# Editing an antibody Fv against a DUF5678 domain-containing protein

The surface this antibody covers on its target, a DUF5678 domain-containing protein, spans helices, strands and loops. Exposed aromatic rings line a helical face beside an arginine, while a neighboring strand offers hydrogen-bonding groups and glutamates lie around the edges.

Target sequence: MGVMEPKEFWEDAKWGREHYAELQERYKDQWVAIVDKRVVSYGKNLKKVEEEAKKLTKKEHIYTTFVESGAAIY

Starting antibody: VH: QVQLVQSGAEVKKPGASVKVSCKAFGYTFTNYLIHWVRQAPGQGLEWVGWINPLSGITNYAQKFQGRVTMTRDTSISTAYMELSRLRSDDTAVYYCARSTTVQYYFDIWGQGTMVTVSS VL: DIQMTQSPSSVSASVGDRVTIACRASESINSWLNWYQQRPGKAPQLLIYAANKLQSGVPSRFSGSGSGTDFTLTINSLQPEDFATYYCQQYQSAQLTFGGGTKLEIK

The predicted pose of the binder on its target:
């Protein structure tokens, strides 16, 4: 685990927020790693998701978020 | 049950520092951000900043940059906010609240900690 | 910072009334706006997130609408327990901000 710049964290969070309905449809109740405006890894185990994302992207710091299943109103 | 429980009221003199704690129960502490929000008596809500307990990354409101430090101890699921060089207009109830790392709505709030700064 | 202006600052209404509360942003915040209820002496509670999505457990008489700069919270058929102060909050900017609040009082 490292320290990501607050601005980088915000930008990745913003992308996730803008696409959250799609994330909920595909990845509900899972962790996702977001790099360069795309999901690069996902799963139920955060450590594995981060490790795979670091391997695939060569980035030291990976934005991850848990995709909640139940917040939407329809 | 999911809840955030804060430390008790504090009375401080101008120039001192205060450190408020926020302990999480009933959920995975490192999955959510912890925000701090304050409310002066009779006034509205003011966002102070957040910490990501997983990574330790913080983001502070510009007004508090240089005076606030947010930390956490993941082994006891507890977040901390320390505000230094206190002045009388820092008198407020300080709340902690959680959000996801992507959706910044505060679905669970602590009970609040009254911090009184007086000479 | 994005300024959030709530209107009115206070409102009096009767049980059963339909009440609307406005929140205006100083620049577009898309739909990234939340509404909170705060009863006297209590912590705020989330009502609406992402402008129009009802939080779990919140009565259906509450609804939110709007996008861009103009948002409303509507309470259909006001109940005695709805006496509170209501706050909007934006998260378009990394510098999160709240509106000044609207106090709802029963006649």
């Amino acid at each position: 685990m490292g320290v990501m710049e607050p601005k980088e964290f915000w930008e990745d969070a913003k992308w996730g927020r803008e696409h959250y309905a799609e994330l909920q449809e595909r990845y509900k109740d899972q962790w996702v790693a977001i790099v360069d405006k795309r999901v690069v890894s996902y799963g139920k185990n955060l450590k594995k998701v981060e490790e795979e994302a670091k391997k695939l992207t060569k980035k030291e710091h990976i934005y991850t978020t848990f995709v909640e299943s139940g917040a939407a109103i329809y | 049950q999911v809840q955030l429980v804060q430390s008790g009221a504090e009375v401080k003199k101008p120039g001192a520092s205060v450190k408020v704690s926020c302990k999480a129960f009933g959920y995975t502490f490192t999955n959510y951000l912890i925000h701090w929000v304050r409310q002066a008596p009779g006034q509205g809500l003011e966002w102070v900043g957040w910490i990501n307990p997983l990574s330790g990354i913080t983001n502070y409101a510009q007004k508090f940059q240089g005076r606030v430090t947010m930390t956490r101890d993941t082994s006891i699921s507890t977040a901390y906010m320390e505000l230094s060089r206190l002045r009388s207009d820092d008198t407020a109830v300080y709340y902690c609240a959680r959000s996801t790392t992507v959706q910044y709505y505060f679905d669970i709030w602590g009970q609040g900690t009254m911090v009184t700064v007086s000479s | 910072d994005i300024q959030m202006t709530q209107s009115p600052s206070s409102v009096s209404a009767s049980v059963g009334d339909r009440v609307t509360i406005a929140c205006r942003a100083s620049e577009s915040i898309n739909s990234w706006l939340n509404w909170y209820q705060q009863r006297p002496g209590k912590a705020p509670q989330l009502l609406i997130y992402a402008a129009n999505k009802l939080q779990s457990g919140v009565p259906s008489r509450f609804s939110g609408s709007g996008s861009g700069t103009d948002f409303t919270l509507t309470i259909n058929s006001l109940q005695p327990e709805d006496f509170a102060t209501y706050y909007c909050q934006q998260y378009q900017s990394a510098q999160l901000t709240f509106g000044g609040g609207t106090k709802l009082e029963i006649k």

All structures and outcomes here are computed rather than measured, so real binding may differ. Numbering is sequential along each chain, not by an antibody scheme. Antibody residues are marked heavy or light, and "the parent" is the best design so far.

At the start, heavy CDR-H3 lies between the target's helical face (F9 to Y20) and target Y63 to T65. Heavy CDR-H2 covers the target's N-terminal stretch and L46, and the light chain meets target W10 and R17.

## Round 1: heavy T101→Q and light A94→G

Here's what heavy T101→Q with light A94→G does to this binder: it sharply lowers predicted affinity. In the parent, heavy T101 rests on target F9 and hydrogen-bonds with target Y63, T64 and T65, while light A94 touches target W10. The variant has no reliable pose. Glutamine may overreach the strand and glycine removes a methyl group, but either edit could be responsible. The parent stays.

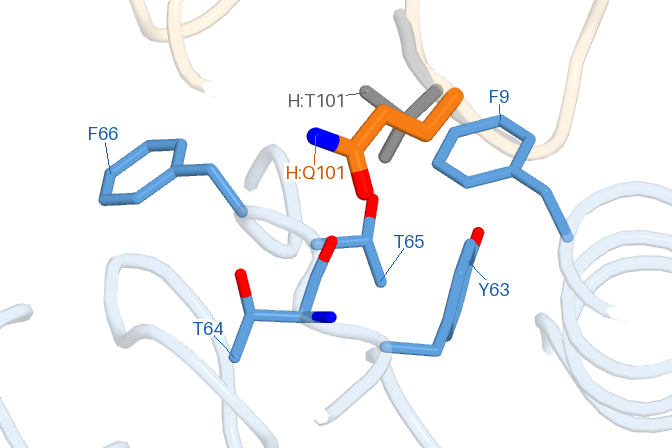
Heavy T101→Q laid onto the parent's pose near target F9 and Y63 to F66, with the old side chain gray, the new one orange and target residues blue. Each close-up shows one of several predicted models, with close polar atoms joined by dashes; the text follows the consensus of the predictions, so the two can differ.

## Round 2: light W32→F

With light W32→F, binding is expected to fall far below the parent's. The CDR-L1 tryptophan lies against target R17, and the phenylalanine variant cannot be placed with confidence. A broad indole probably supports arginine's flat, charged end better than a smaller ring does. The edit is dropped.

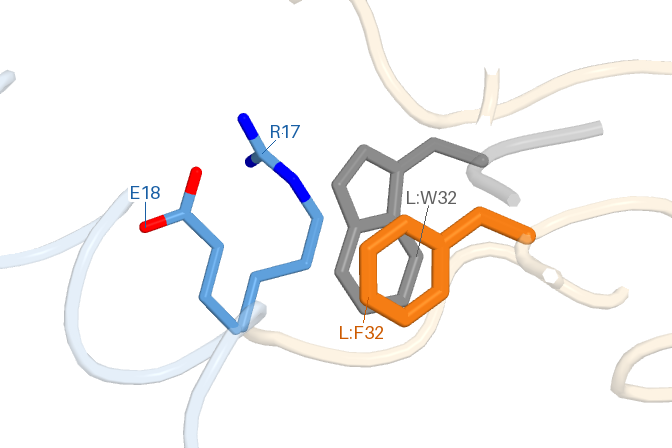
Light W32→F beside target R17 and E18.

## Round 3: heavy V102→F and light L54→W

Basically, heavy V102→F with light L54→W pushes predicted binding downward. Heavy V102 nestles among target G16, R17, Y20 and T65, whereas light L54 in CDR-L2 makes no lasting contact. The new pose is uncertain, so crowding at the valine's site is only a plausible cause. Neither edit is kept.

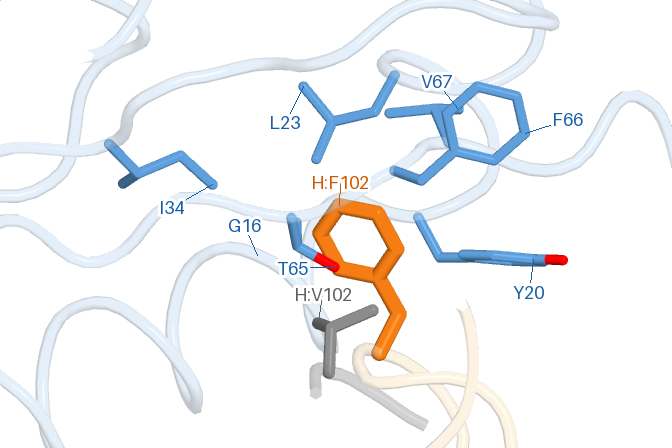
Heavy V102→F among target G16, Y20, L23, I34 and T65.

## Round 4: heavy V102→W and light S93→L

Pairing heavy V102→W with light S93→L lowers predicted affinity. Light S93 in CDR-L3 only grazes target W10, while heavy V102 sits close against the helix, its backbone bonded to target R17. Tryptophan may be too bulky there, though no dependable pose confirms it. The parent stands.

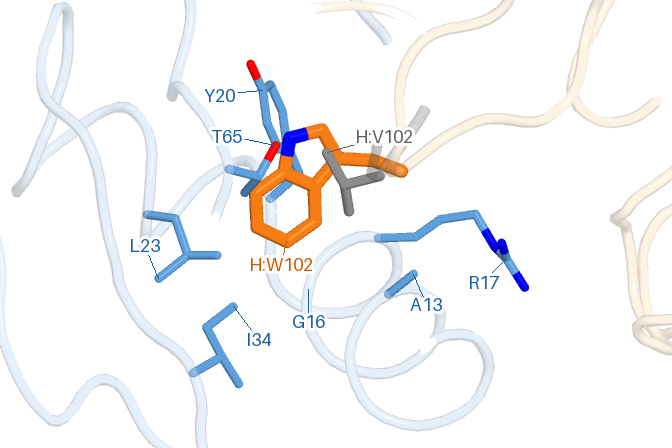
Heavy V102→W among target A13, G16, R17, Y20 and T65.

## Round 5: heavy T101→N and light Y91→N

Once heavy T101→N and light Y91→N are made, binding is expected to drop steeply. In the parent, heavy T101 bonds to the target strand and light Y91 leans on target R17. Losing that CDR-L3 ring could leave the arginine poorly supported, but the new contacts are unresolved and the edits cannot be separated. The pair is discarded.

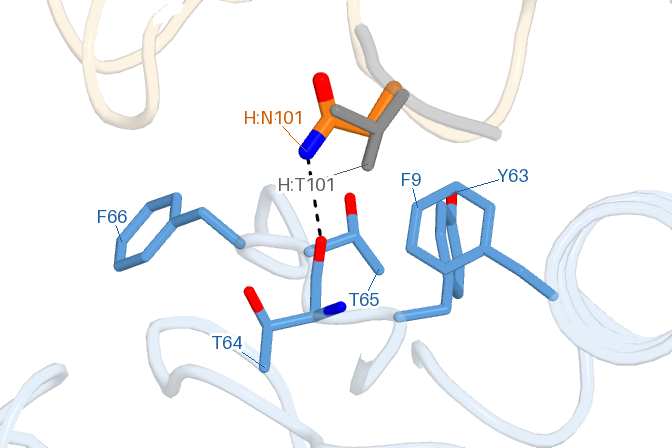
Heavy T101→N near target F9 and Y63 to F66.

## Round 6: heavy Y105→D

Heavy Y105→D pushes computed binding far downward. This CDR-H3 tyrosine hydrogen-bonds to target E68, and the variant finds no convincing placement. Aspartate removes a large ring and may also repel the glutamate. Tyrosine stays.

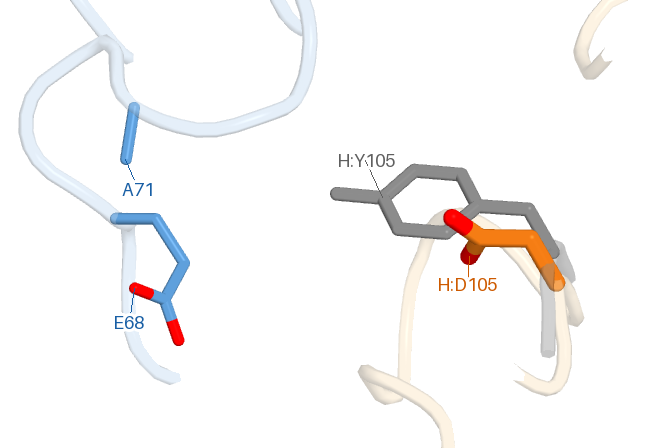
Heavy Y105→D near target E68 and A71.

## Round 7: heavy T101→Y and light A94→P

Here's what heavy T101→Y with light A94→P does: it lowers predicted affinity. Tyrosine is unlikely to reproduce threonine's short-range bonds to target T64 and T65, and proline may distort CDR-L3 beside target W10. The modelled complex is too uncertain to test either idea, and the parent is unchanged.

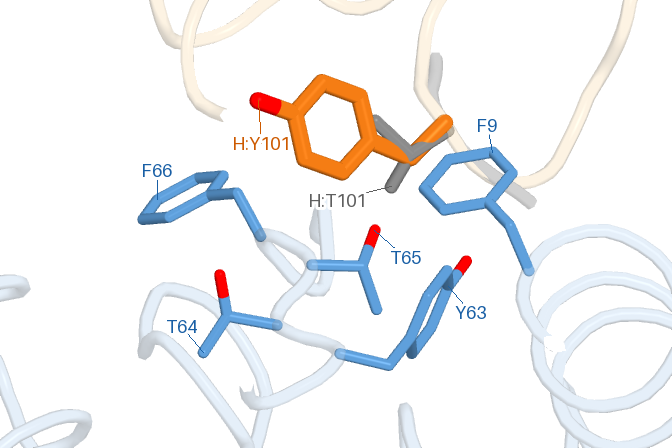
Heavy T101→Y near target F9 and Y63 to F66.

## Round 8: heavy Y104→F

With heavy Y104→F, binding is expected to rise far above the parent's. This CDR-H3 ring keeps its contact with target W10 and now reaches target A13 too. Only a hydroxyl is removed, which suggests that a polar tip fits poorly in this nonpolar patch.

Elsewhere, heavy Q103 gains contact with target R17, while heavy Y105 loses its bond to target E68 and light Y49 stops packing against target A71. Those two contacts therefore look dispensable. The variant becomes the parent.

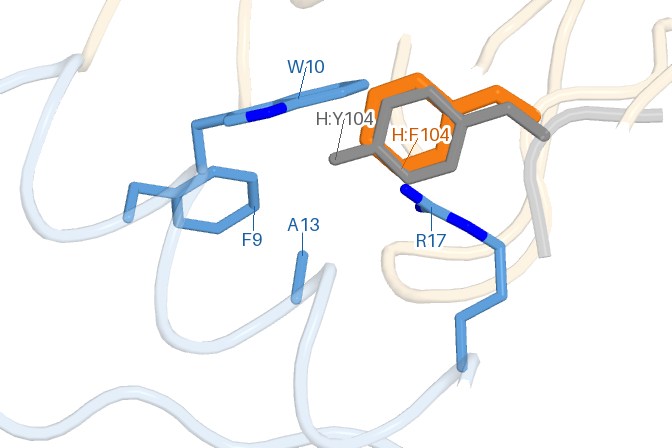
Heavy Y104→F beside target F9, W10, A13 and R17.

## Round 9: heavy V102→L and light W32→Y

Basically, heavy V102→L with light W32→Y pushes predicted binding down. Leucine trades target T65 for A13, which heavy F104 stops touching. Light Y32 still meets target R17, with a smaller ring. Shifted CDR-H3 packing or thinner cover for the arginine could explain the decline. Both edits are dropped.

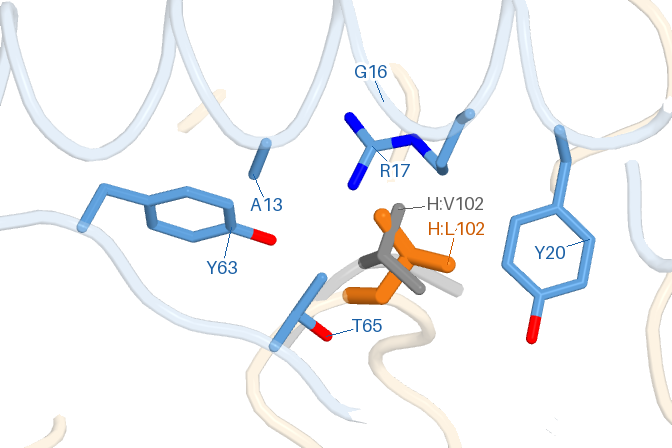
Heavy V102→L among target A13, G16, R17, Y20 and T65.

## Round 10: heavy L54→Y and heavy I57→L

Together, heavy L54→Y and heavy I57→L raise predicted affinity. Both lie in CDR-H2. Heavy Y54 retains leucine's contact with target L46 and extends to target E50, packing against it and forming a hydrogen bond. At heavy 57, contact shifts from target M4 and P6 to P6 and F9.

A ring with a polar tip seems well suited to a spot where nonpolar surface meets an acid, though either edit may supply the gain. Both pass into the new parent.

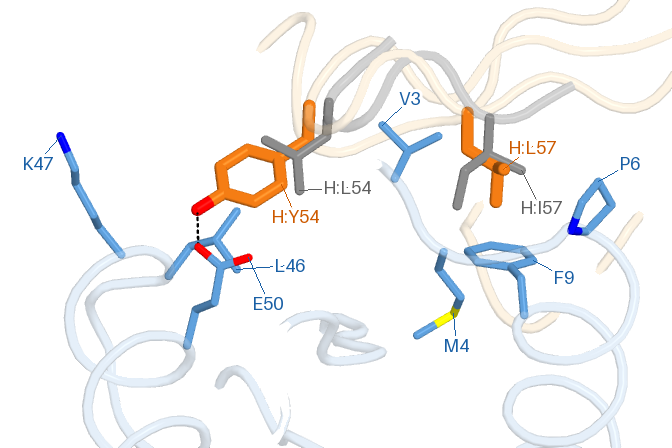
Heavy I57→L and heavy L54→Y with target M4, P6, F9, L46 and E50.

## Round 11: heavy V102→I

After heavy V102→I, binding is expected to stay about level with the parent's. Isoleucine reproduces valine's contacts with target G16, R17, Y20 and T65, including the backbone bond, although heavy F104 loses target A13. Both side chains branch at the beta carbon, which may preserve the fit. Valine is retained.

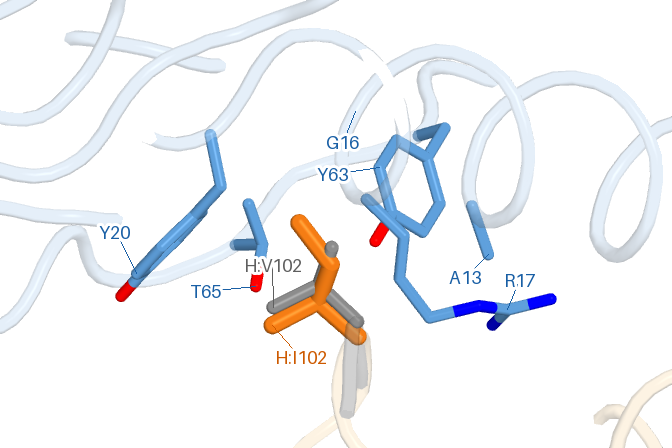
Heavy V102→I among target G16, R17, Y20 and T65.

## Round 12: heavy Y32→K and light W32→D

Heavy Y32→K with light W32→D sends modelled binding downward. In CDR-H1, lysine turns a glancing contact with target E68 into a salt bridge. Light D32 forms a salt bridge with target R17, replacing tryptophan's packing on target R17 and E18.

Meanwhile, target R17 loses its bond to the heavy V102 backbone and its contact with heavy Q103. Charge pairs must compete with water, and they probably fail to repay this disruption. The parent stays.

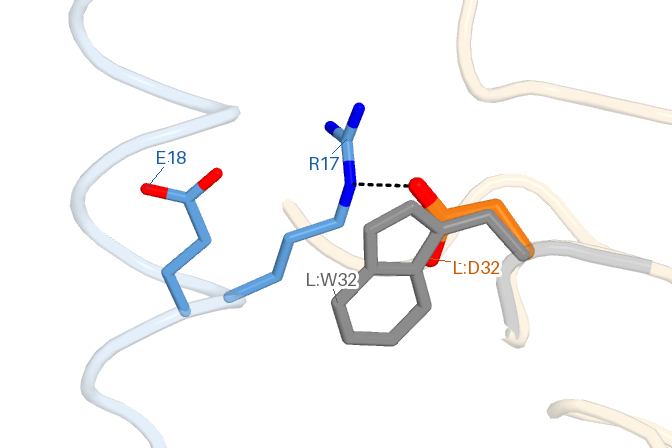
Light W32→D beside target R17 and E18.

## Round 13: heavy Y54→W and heavy T101→Y

Here's what heavy Y54→W with heavy T101→Y does: it reduces predicted affinity. Heavy W54 keeps tyrosine's contacts and adds target K47. Heavy Y101 spreads over target F9, W31, Y63 and T65 and keeps its backbone bond, but gives up the bonds to target T64 and T65.

Light S56 also gains a bond to target Y74, while heavy F104 loses target A13. The strand bonds may be worth more than the added surface, although neither edit is isolated. Neither is kept.

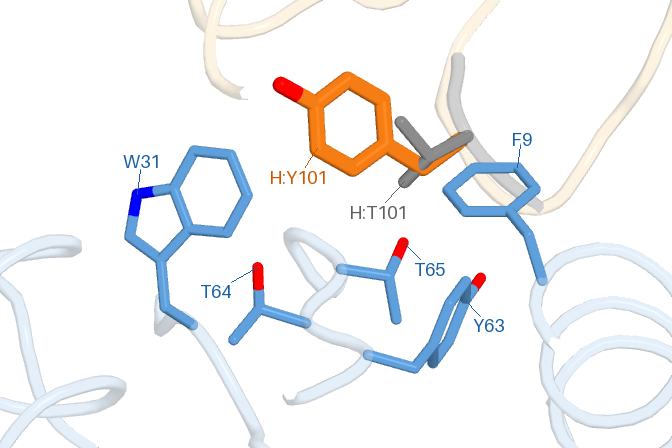
Heavy T101→Y with target F9, W31 and Y63 to T65.

## Round 14: heavy Y32→R and light L96→M

With heavy Y32→R and light L96→M in place, binding is expected to remain about the same. Arginine forms a salt bridge with target E68, which tyrosine only brushes. Methionine in CDR-L3 touches target W10 as leucine does, and heavy N59 loses target P6. Again, pairing a charge with target E68 brings no evident net benefit. The parent stands.

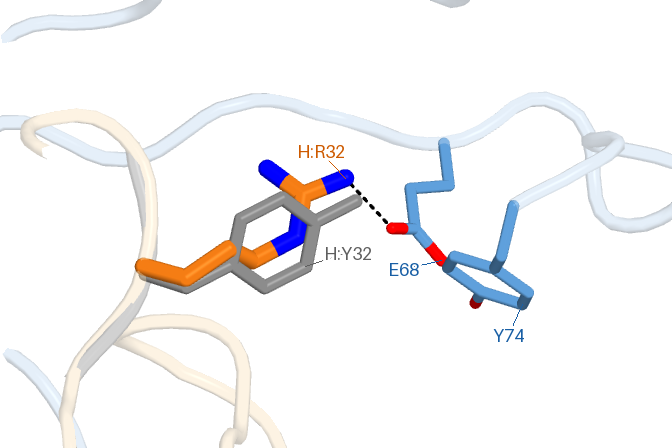
Heavy Y32→R near target E68 and Y74.

## Round 15: heavy T101→N and light Y49→H

Basically, heavy T101→N with light Y49→H pushes predicted binding upward. Asparagine preserves threonine's contacts, adds a hydrogen bond to target Y63, and packs against target Y63 and T65. Heavy L33, N59 and V102 lose contact with target F9, P6 and T65, respectively.

Light 49, in the framework, has no stable target contact before or after, so the compact amide is the likelier contributor, though this is unproven. That also casts suspicion on light Y91→N in round 5, albeit in a different parent. Both edits are carried forward.

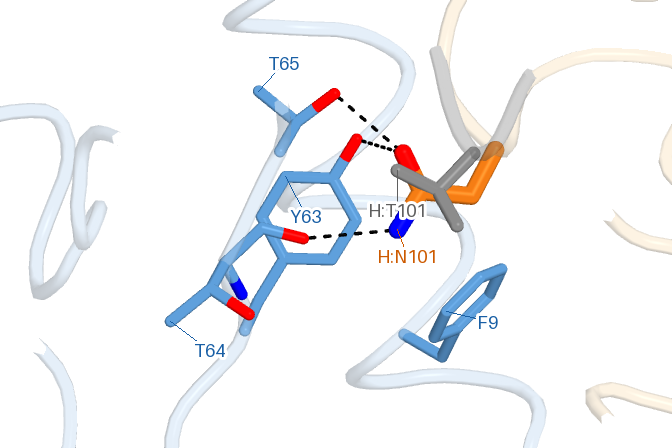
Heavy T101→N with target F9, Y63, T64 and T65.

## Round 16: heavy G56→S and heavy F104→Q

Combining heavy G56→S with heavy F104→Q greatly lowers predicted affinity. In the parent, heavy G56 skims target V3 and heavy F104 lies against target W10; the variant yields no trustworthy pose. Glutamine removes the ring-to-ring contact, and serine may strain CDR-H2, so either could contribute. Both are rejected.

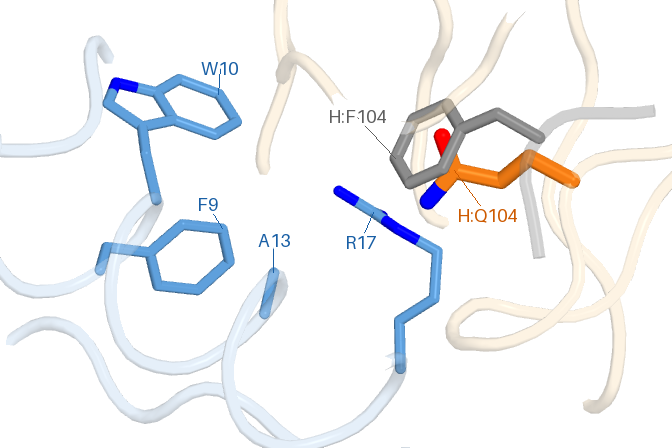
Heavy F104→Q near target F9, W10, A13 and R17.

## Round 17: heavy V102→H and light W32→E

Once heavy V102→H and light W32→E are introduced, binding is expected to decrease sharply. Histidine exchanges target G16 for A13 and bonds to target T65. Light E32 forms salt bridges with target K14 and R17, but sacrifices the indole's packing and sits near the like charge of target E18.

Heavy L33, N59 and F104 regain contacts. Repulsion, lost aromatic cover or an ill-fitting histidine may outweigh these gains. The parent is unchanged.

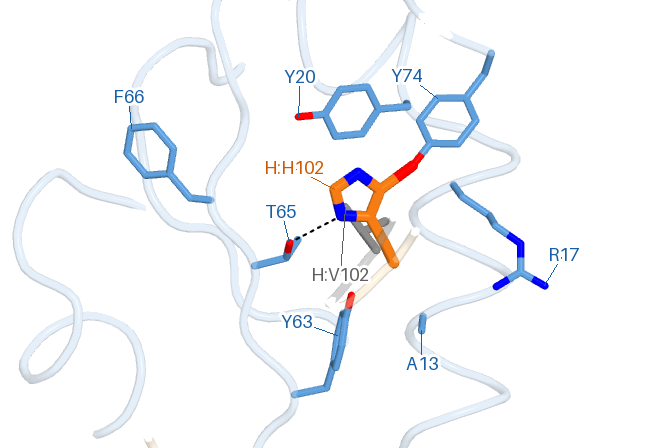
Heavy V102→H among target A13, R17, Y20 and T65.

## Round 18: heavy V102→F

Heavy V102→F drives computed binding far downward. Phenylalanine keeps target R17 and Y20 and the backbone bond, but trades target G16 for A13. Heavy L33, N59 and Q103 gain contacts, while heavy L57 loses target V3 and light W32 loses target E18.

Here the edit stands alone, so the loss belongs to it. The ring probably cannot settle where valine sits against the target's glycine, and it disturbs the surrounding fit. Valine stays.

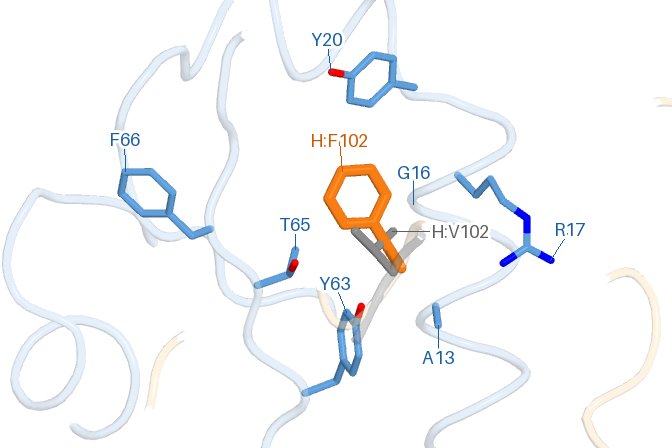
Heavy V102→F among target A13, G16, R17 and Y20.

## The resulting design: heavy L54→Y, I57→L, T101→N and Y104→F with light Y49→H

The best design is the parent established in round 15, which also carries the edits of rounds 8 and 10. It is predicted to bind far better than the starting antibody, and its interface is modelled with confidence.

Final antibody: VH: QVQLVQSGAEVKKPGASVKVSCKAFGYTFTNYLIHWVRQAPGQGLEWVGWINPYSGLTNYAQKFQGRVTMTRDTSISTAYMELSRLRSDDTAVYYCARSTNVQFYFDIWGQGTMVTVSS VL: DIQMTQSPSSVSASVGDRVTIACRASESINSWLNWYQQRPGKAPQLLIHAANKLQSGVPSRFSGSGSGTDFTLTINSLQPEDFATYYCQQYQSAQLTFGGGTKLEIK

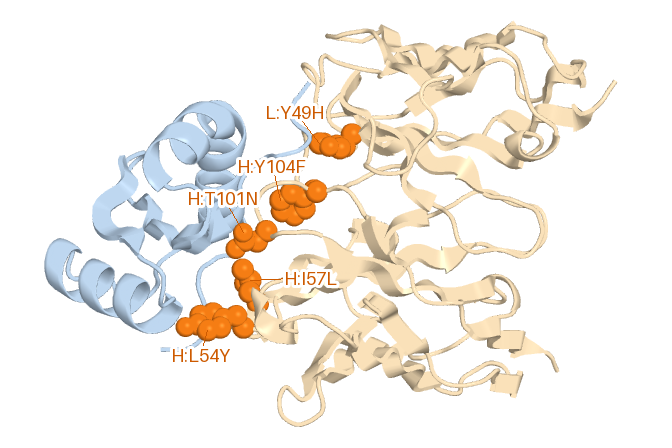
The whole final complex, with the target pale blue, the antibody pale orange and side chains that differ from the start as orange spheres.

## What this target wants from a binder

The predictions favor a closely fitted CDR-H3. Heavy 104 does best with phenylalanine against target W10, the clearest gain from a single edit. Heavy 102 prefers a compact, beta-branched side chain, valine or isoleucine, against target G16, R17 and Y20. Heavy 101 suits a short polar residue, asparagine or threonine, that bonds along target Y63 to T65.

Around that loop, the favored designs keep light W32 and Y91 as aromatic cover for target R17, light A94 beside target W10 and heavy W50 on target F9. Heavy Y54 and L57 are favored as a pair, reaching target L46 and E50 on one side and target P6 and F9 on the other.

The predictions argue against a bulky ring at heavy 102, a smaller ring at light 32 and aspartate at heavy 105. Less directly, paired edits argue against long side chains at heavy 101 and acids at light 32. No variant with a new salt bridge improves predicted binding, so this surface appears to reward snug shape, aromatic packing and well-placed hydrogen bonds over added charge.